# Reading a nanobody interface, one swap at a time

The target is a DUF3135 domain-containing protein from Pseudoalteromonas.

Target sequence: MLVADYIETALNVAKKFELLRNPLLQELYLRRTHHEIMNKMCDPLIHNAIRKQCLEQLYKPLLALKRFYKVHNNTAQFLILEREARILSHEFNPF

Starting nanobody, numbered sequentially along the chain: DVQLVESGGGLVQPGGSLRLSCAASGFTLSSYNMGWFRQAPGKEREFIGAIVRGSSSTYYEVSEKGRFTISRDNSKNTLYLQMNSLRPEDTAVYYCAAGWGIFTPDYHQYWGQGTLVTVSS

The predicted pose of the binder on its target:
């Protein structure tokens, strides 16, 4: 199963909540998608091929979160998530 | 089986110092990112600082930098928080946490039960 397929499905759910004008659920699903990908990337017990996919695909939930927080005037929250992702990607690099 | 136990909390006068300990059992502390958080009554849990696994790299909440120091003693499997120049607004329950995160509590899998610090005249 490709990590990209999981992300596409999860981001489509978040998009449906955007269309329904439900920002609380939109944020929840965006953050959950990001956190799940980060957890798998960081976990050394996960198969390295999956960890590499997580690192390669991590930009997708981050870009969706960037757009969400920009629209909702909370760019500071996105910057925290981006900084954390950069640090963890360096510390847990599967390559 | 995995456990984090905070200690060293208590009553201290404003301007005083306190050193908190977090003893880890059931895992090797240096295999995880470790952090200190606190929660004052009626407030949300807030980030204090973190130390990255396998290294000495530390990160602190900007307003706390300079007063608080995080350190790790791998031989004792223990994390420390040295707190100086304490103020009444530092009164809170202090928690240590272990996991993959740095700033975000959501990424930490293990939490201690907390130790109370009261800063009062």

All structures here are computed models, and the binding outcomes drawn from them are predictions, not measurements.

## 1. F103R

Does F103R weaken binding?

Result: Yes, it is predicted to. In the binder's CDR3 loop, Phe103 lies against the target's helical residues Ile80, Arg83, Glu84 and Ile87, and its backbone hydrogen-bonds to Glu84. With arginine, the model cannot place the binder reliably. A positive charge probably fits poorly beside the target's isoleucines and Arg83.

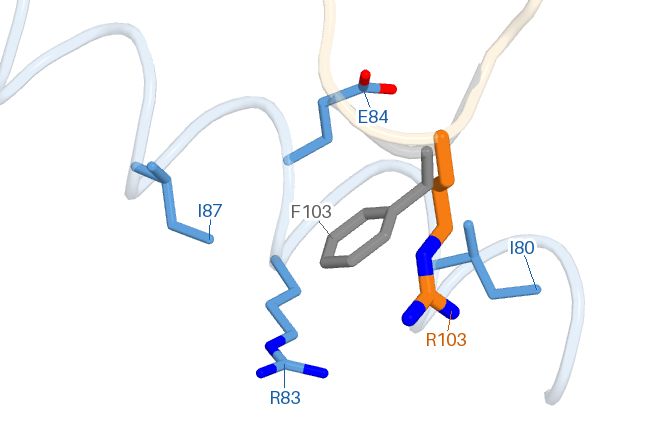
F103R overlaid on the earlier pose, with the old side chain gray, the new one orange and target residues Ile80, Arg83, Glu84 and Ile87 blue. Only one of the repeated predictions is pictured each time, with dashes for its possible hydrogen bonds; a bond that most other predictions lack is treated as absent in the text.

## 2. I102N

Is I102N a favourable change for binding the target?

Result: No, it is predicted to be unfavourable. Ile102 in CDR3 touches the target's Ile87 and Leu88 and makes a backbone hydrogen bond to Glu84. The variant has no dependable binding geometry, perhaps because a polar amide is a poor partner for these hydrophobic residues. The starting design remains the current lead.

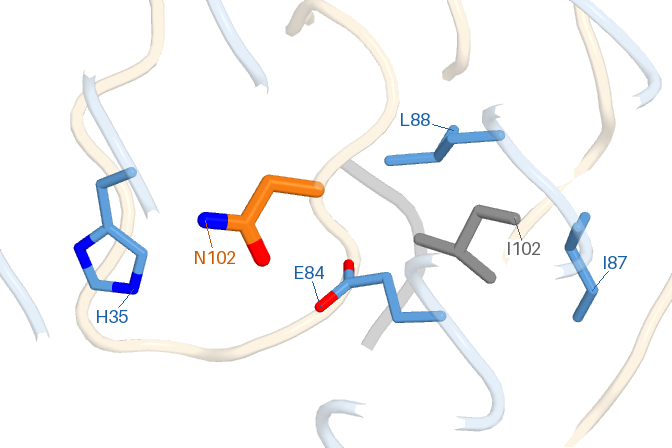
I102N overlaid on the earlier pose, with target residues His35, Glu84, Ile87 and Leu88.

## 3. V52D

If V52D were made, would binding suffer?

Result: No, predicted binding improves. Val52 in CDR2 rests against the target's Glu91, and aspartate puts a negative charge near that acid, which would normally repel it. Elsewhere, binder Tyr107 gains a hydrogen bond to target His35, while binder Ile102 loses contact with target Ile87 and Leu88. These mixed changes do not readily explain the improvement. V52D is carried forward in the current lead.

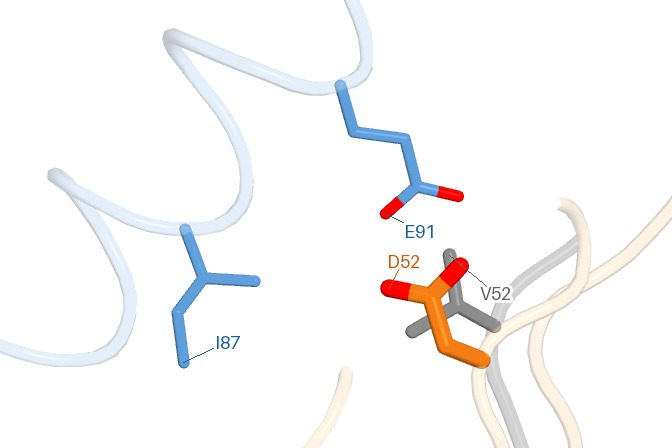
V52D beside target residues Ile87 and Glu91.

## 4. F103N

Can you make F103N without losing binding?

Result: No, predicted binding drops sharply. The binder's Phe103 ring still spans the target helix from Ile80 to Ile87, and with asparagine the complex becomes uncertain. Asparagine is uncharged, so the trouble at this position seems to go beyond charge to the loss of a broad nonpolar surface.

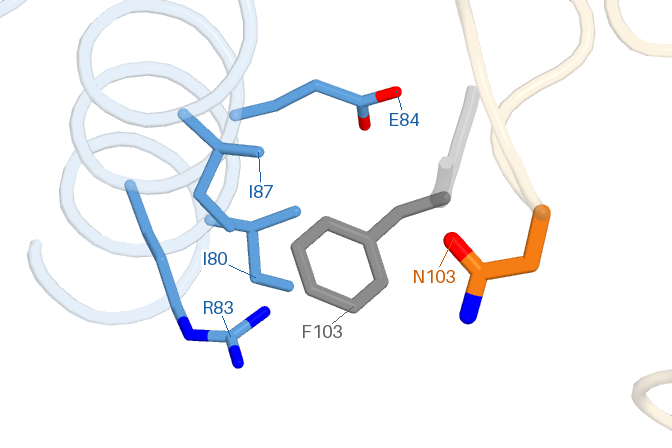
F103N with target residues Ile80, Arg83, Glu84 and Ile87.

## 5. F103K

Would F103K be a step backward for this binder?

Result: Yes, modelled binding worsens greatly. Lysine could in principle pair with the target's Glu84, yet no convincing complex emerges. Its thin, flexible chain and charged tip probably cannot replace a flat ring against target Ile80 and Ile87.

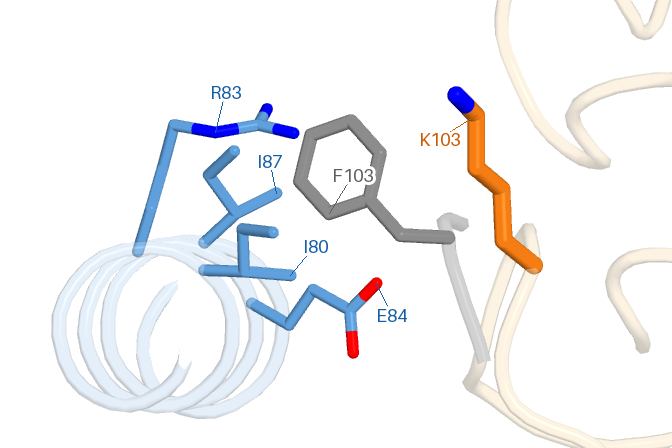
F103K with target residues Ile80, Arg83, Glu84 and Ile87.

## 6. Y59I

If the current lead acquires Y59I, which way does binding move?

Result: Steeply downward, by prediction. Tyr59 in CDR2 leans on the target's Ile87, and with isoleucine the binder's placement is unresolved. Being hydrophobic is apparently not enough here: the shorter, branched side chain may lack the reach or flat face of the ring.

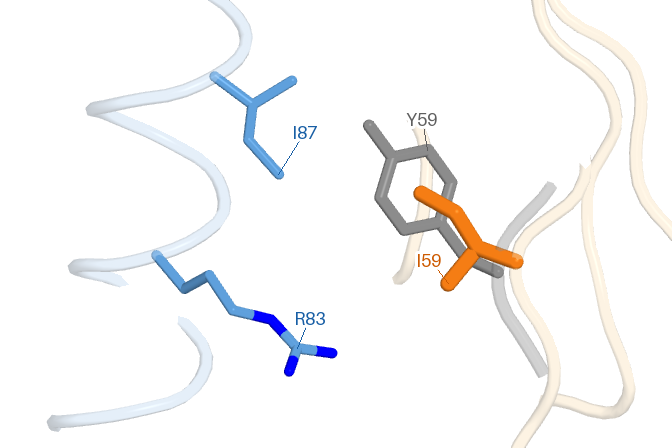
Y59I near target residues Arg83 and Ile87.

## 7. W100V

Does W100V weaken binding?

Result: Yes, computed binding is weaker. Tryptophan at this CDR3 position reaches from the target's Cys42 and the adjoining loop residues Asp43 and Pro44 across to Phe92. The valine variant yields no trustworthy arrangement of the two proteins. Valine is probably too small to bridge these separate stretches of the target.

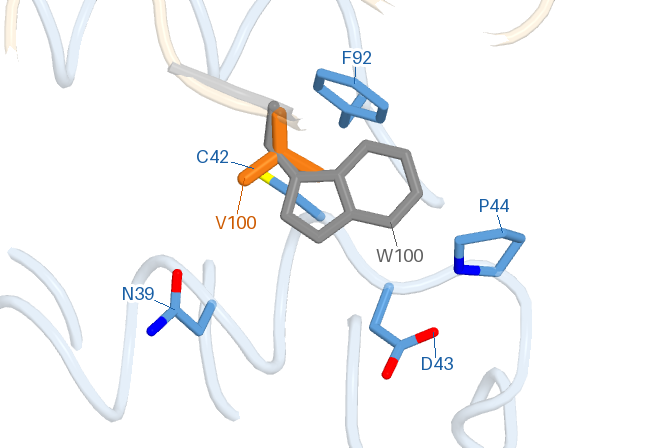
W100V among target residues Asn39, Cys42, Asp43, Pro44 and Phe92.

## 8. R53N

Would you call R53N a favourable swap?

Result: No, the prediction is unfavourable. Arg53 in CDR2 forms a salt bridge with the target's Glu91 and lies against both Glu91 and Phe92. Asparagine only grazes Glu91. Shorter and neutral, it gives up the charge pairing and the packing together, which likely explains the decline.

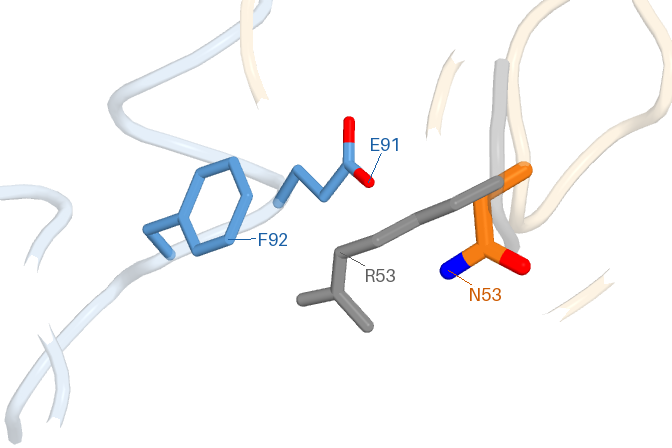
R53N beside target residues Glu91 and Phe92.

## 9. F103R

If F103R were made with V52D now in place, would binding suffer?

Result: Yes, predicted binding suffers badly. The swap again removes the ring that covers target Ile80, Arg83, Glu84 and Ile87, and again the model cannot settle on a complex. Aspartate at binder position 52 does not appear to make that ring dispensable.

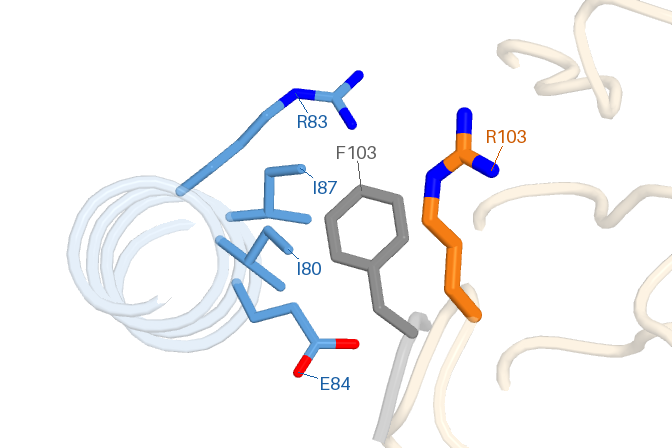
F103R with target residues Ile80, Arg83, Glu84 and Ile87.

## 10. N33D

Can you introduce N33D without worrying about binding?

Result: No, binding is expected to fall a long way. Asn33 in CDR1 hydrogen-bonds to the target's Glu91, whereas the aspartate variant has no reliable placement. Aspartate has a similar shape, but it replaces a hydrogen-bond donor with a negative charge, plausibly turning attraction into repulsion. An acid accepted at binder position 52 need not suit another position near the same glutamate.

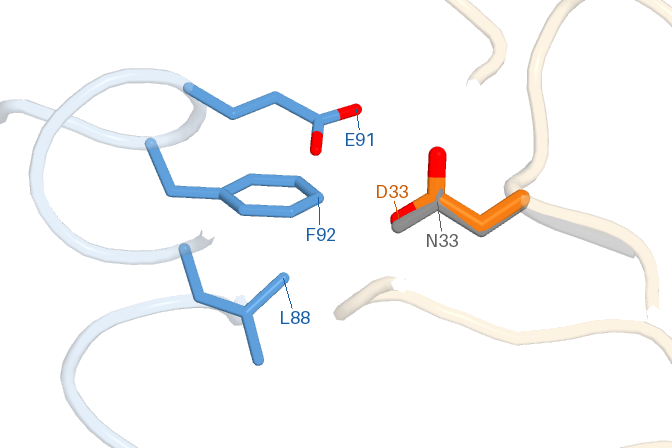
N33D overlaid on the earlier pose, with target residues Leu88, Glu91 and Phe92.

## 11. D106E

Would D106E be a step backward?

Result: No, it is a large step forward in predicted binding. Asp106 in CDR3 hardly reaches the target's His35, while glutamate settles against it. The charge is unchanged, so the likely benefit is the reach of an extra methylene group, though the change in contact is modest for so large a gain. The current lead now carries V52D+D106E.

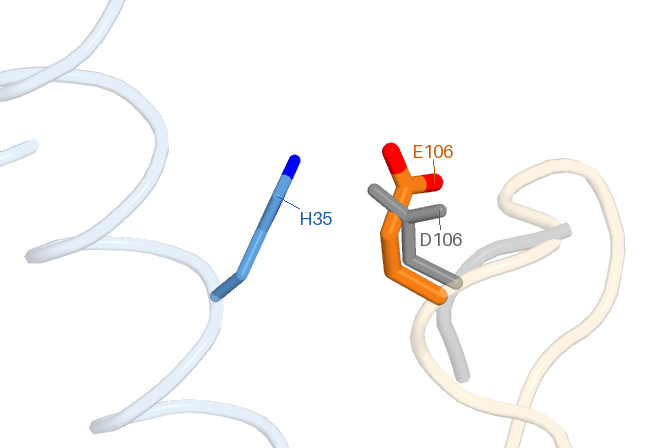
D106E beside target residue His35.

## 12. F103I

Suppose the current lead takes on F103I: where does binding go?

Result: Far downward, in the model. Isoleucine keeps the backbone hydrogen bond to target Glu84 and still touches Ile80 and Glu84, but it misses Arg83 and Ile87. Packing is also lost between binder Arg53 and target Glu91, and between binder Glu106 and target His35. Even a hydrophobic replacement seems to cover too little of the helix when it lacks the ring's breadth.

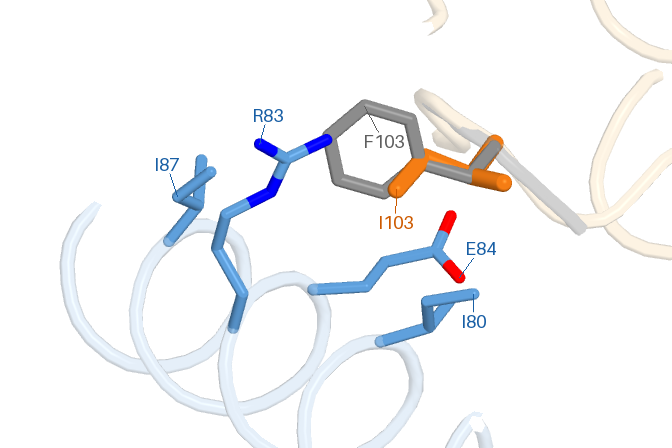
F103I with target residues Ile80, Arg83, Glu84 and Ile87.

## 13. R53T

Does R53T loosen the binder's hold?

Result: Yes, binding is predicted to weaken. In the current lead, Arg53 makes a salt bridge with target Glu91, hydrogen-bonds to its backbone and rests against Glu91 and Phe92. Threonine retains only a glancing contact with Glu91. As with asparagine, a short polar side chain appears unable to stand in for a long, positive one.

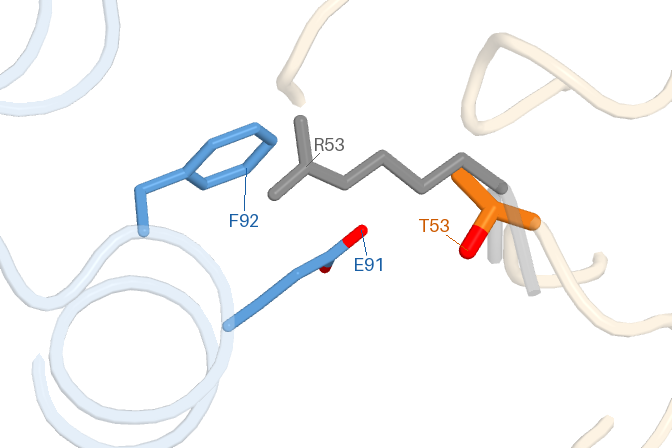
R53T beside target residues Glu91 and Phe92.

## 14. I102V

Can you make I102V at no cost to binding?

Result: No, computed binding drops steeply. Ile102 in the current lead both presses against target Glu84 and hydrogen-bonds to it through the backbone. Valine keeps the bond but loses the packing. It is only one carbon smaller, which suggests that the fit here is very sensitive to size.

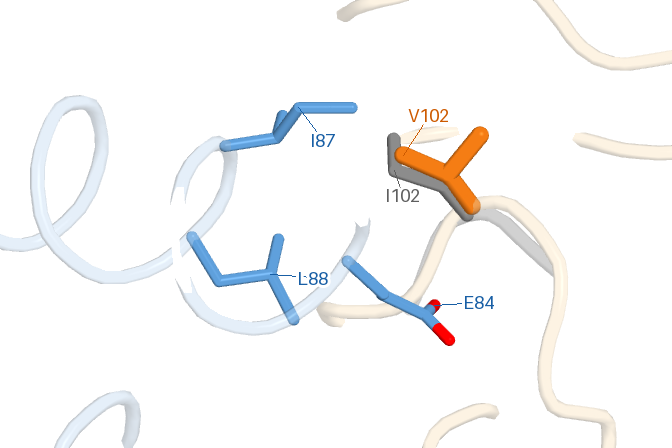
I102V with target residues Glu84, Ile87 and Leu88.

## 15. T104Y

Would T104Y set this binder back?

Result: Yes, predicted binding is much worse. Thr104 in CDR3 hydrogen-bonds to target Glu84 through both backbone and side chain. Tyrosine keeps the backbone bond and adds packing against target Ile80, Leu81 and Glu84, but the side-chain bond disappears, as does the bond from binder Tyr107 to target His35. A well-placed hydroxyl seems to be worth more here than added bulk.

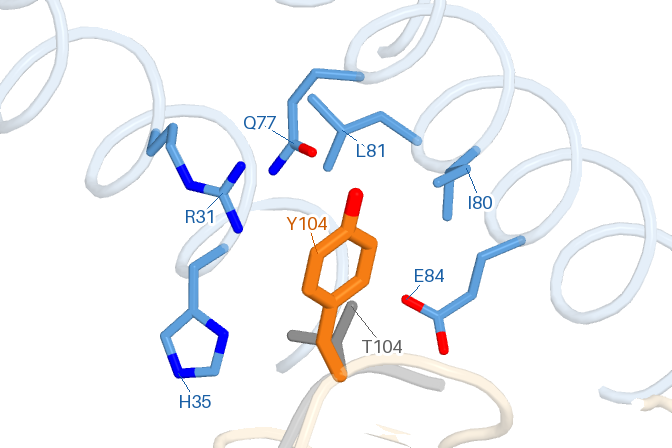
T104Y among target residues including His35, Ile80, Leu81 and Glu84.

## 16. Y107R

If the current lead acquires Y107R, in which direction does binding move?

Result: Upward, according to the prediction. Tyr107 in CDR3 hydrogen-bonds to target His35 and contacts His35, Met38, Glu84 and Leu88. Arginine keeps all but the Glu84 contact and adds hydrogen bonds to target Asn39 and the His35 backbone. Its long stem and hydrogen-donating tip probably suit this partly nonpolar, partly polar surface.

Other shifts may contribute. Binder Glu106 gains a salt bridge with target Arg31, and binder Ile102 and Thr104 gain packing against target Ile87 and Glu84, respectively. Meanwhile, binder Arg53 loses its packing against target Glu91, and binder Trp100 leaves target Pro44. The current lead becomes V52D+D106E+Y107R.

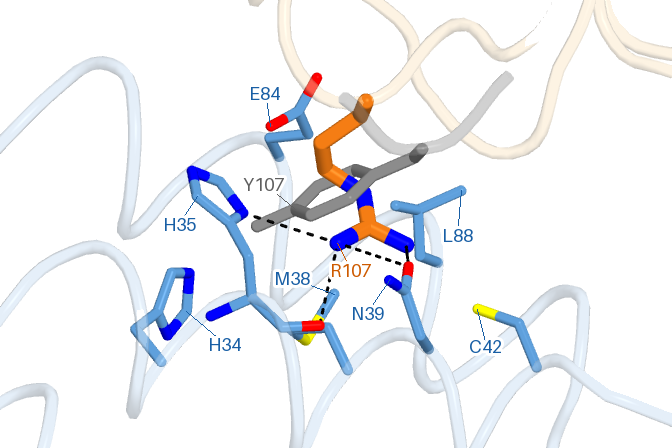
Y107R among target residues including His35, Met38, Asn39, Glu84 and Leu88.

## 17. I102Y

Does I102Y weaken binding?

Result: Yes, and the predicted loss is large. Tyrosine keeps the backbone bond to target Glu84 and the contacts with Ile87 and Leu88, but trades packing against Glu84 for a hydrogen bond to Glu91. Binder Thr104 and Arg107 gain contact with target His35 and Glu84, respectively.

However, binder Asn33 loses its bond to target Glu91, and binder Arg53 and Trp100 lose contact with target Phe92 and Asp43, respectively. The larger ring may win its new bond by unsettling its neighbours.

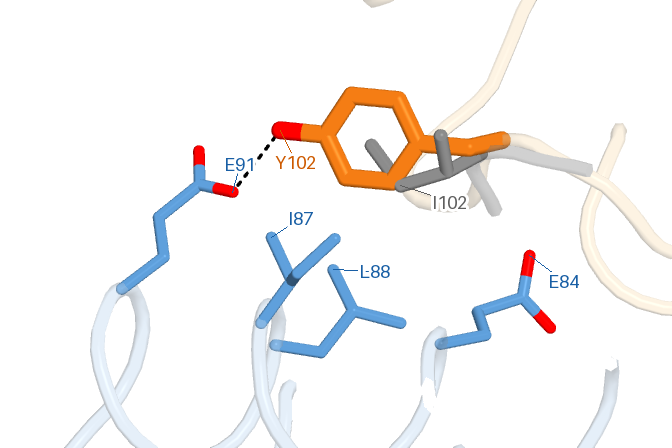
I102Y with target residues Glu84, Ile87, Leu88 and Glu91.

## 18. R107F

Is R107F a favourable change for binding?

Result: No, it is modelled as unfavourable. Phenylalanine sits against target His35, Met38, Glu84 and Leu88 but cannot make arginine's hydrogen bonds to His35 and Asn39. Binder Ile102 also loses its packing against target Glu84, Ile87 and Leu88. Position 107 appears to do best when it offers hydrogen bonds as well as bulk, and arginine stays.

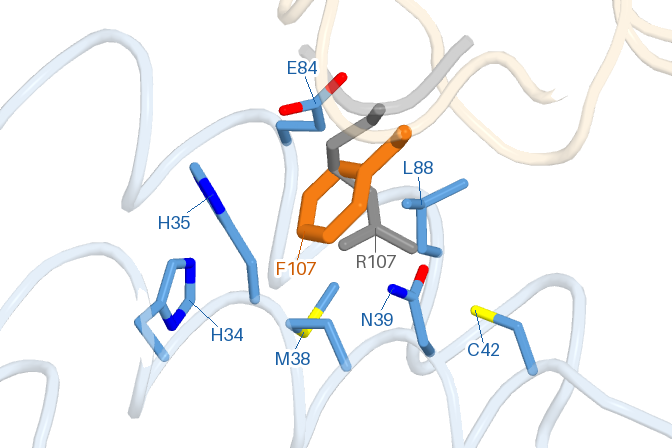
R107F among target residues including His35, Met38, Asn39, Glu84 and Leu88.

## What this target wants from a binder

The best design overall is V52D+D106E+Y107R. Its interface is modelled with confidence, and its predicted binding is far better than that of the starting nanobody.

Final sequence: DVQLVESGGGLVQPGGSLRLSCAASGFTLSSYNMGWFRQAPGKEREFIGAIDRGSSSTYYEVSEKGRFTISRDNSKNTLYLQMNSLRPEDTAVYYCAAGWGIFTPERHQYWGQGTLVTVSS

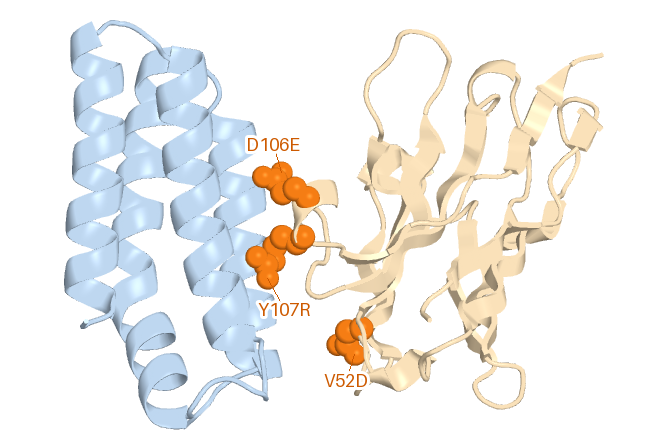
The whole final complex, with the target pale blue, the binder pale orange and the side chains changed by V52D+D106E+Y107R as orange spheres.

The predictions favour a CDR3 anchored on target Glu84, which hydrogen-bonds to the backbone of binder residues 102 to 104. Among the side chains tried, position 102 prefers the medium-sized, nonpolar isoleucine, 103 the broad ring of phenylalanine, and 104 the compact hydroxyl of threonine. Further along the loop, long charged side chains are favoured: Glu106 reaches target Arg31 and His35, while Arg107 bonds to target His35 and Asn39 and lies against Met38 and Leu88.

Around this core, the models favour aromatic rings at binder Trp100, against target Cys42, Asp43 and Phe92, and at binder Tyr59, against target Ile87. Target Glu91 is best met by a hydrogen-bond donor at binder position 33 and a long positive side chain at 53. Aspartate is preferred to valine at 52, for reasons the contacts leave unclear.

The predictions argue against replacing the rings at binder positions 59, 100 and 103 with smaller or polar side chains, shortening Arg53, or putting an acid at 33. They also disfavour making 102 smaller, larger or polar, and trading the hydrogen bonds at 104 or 107 for aromatic packing.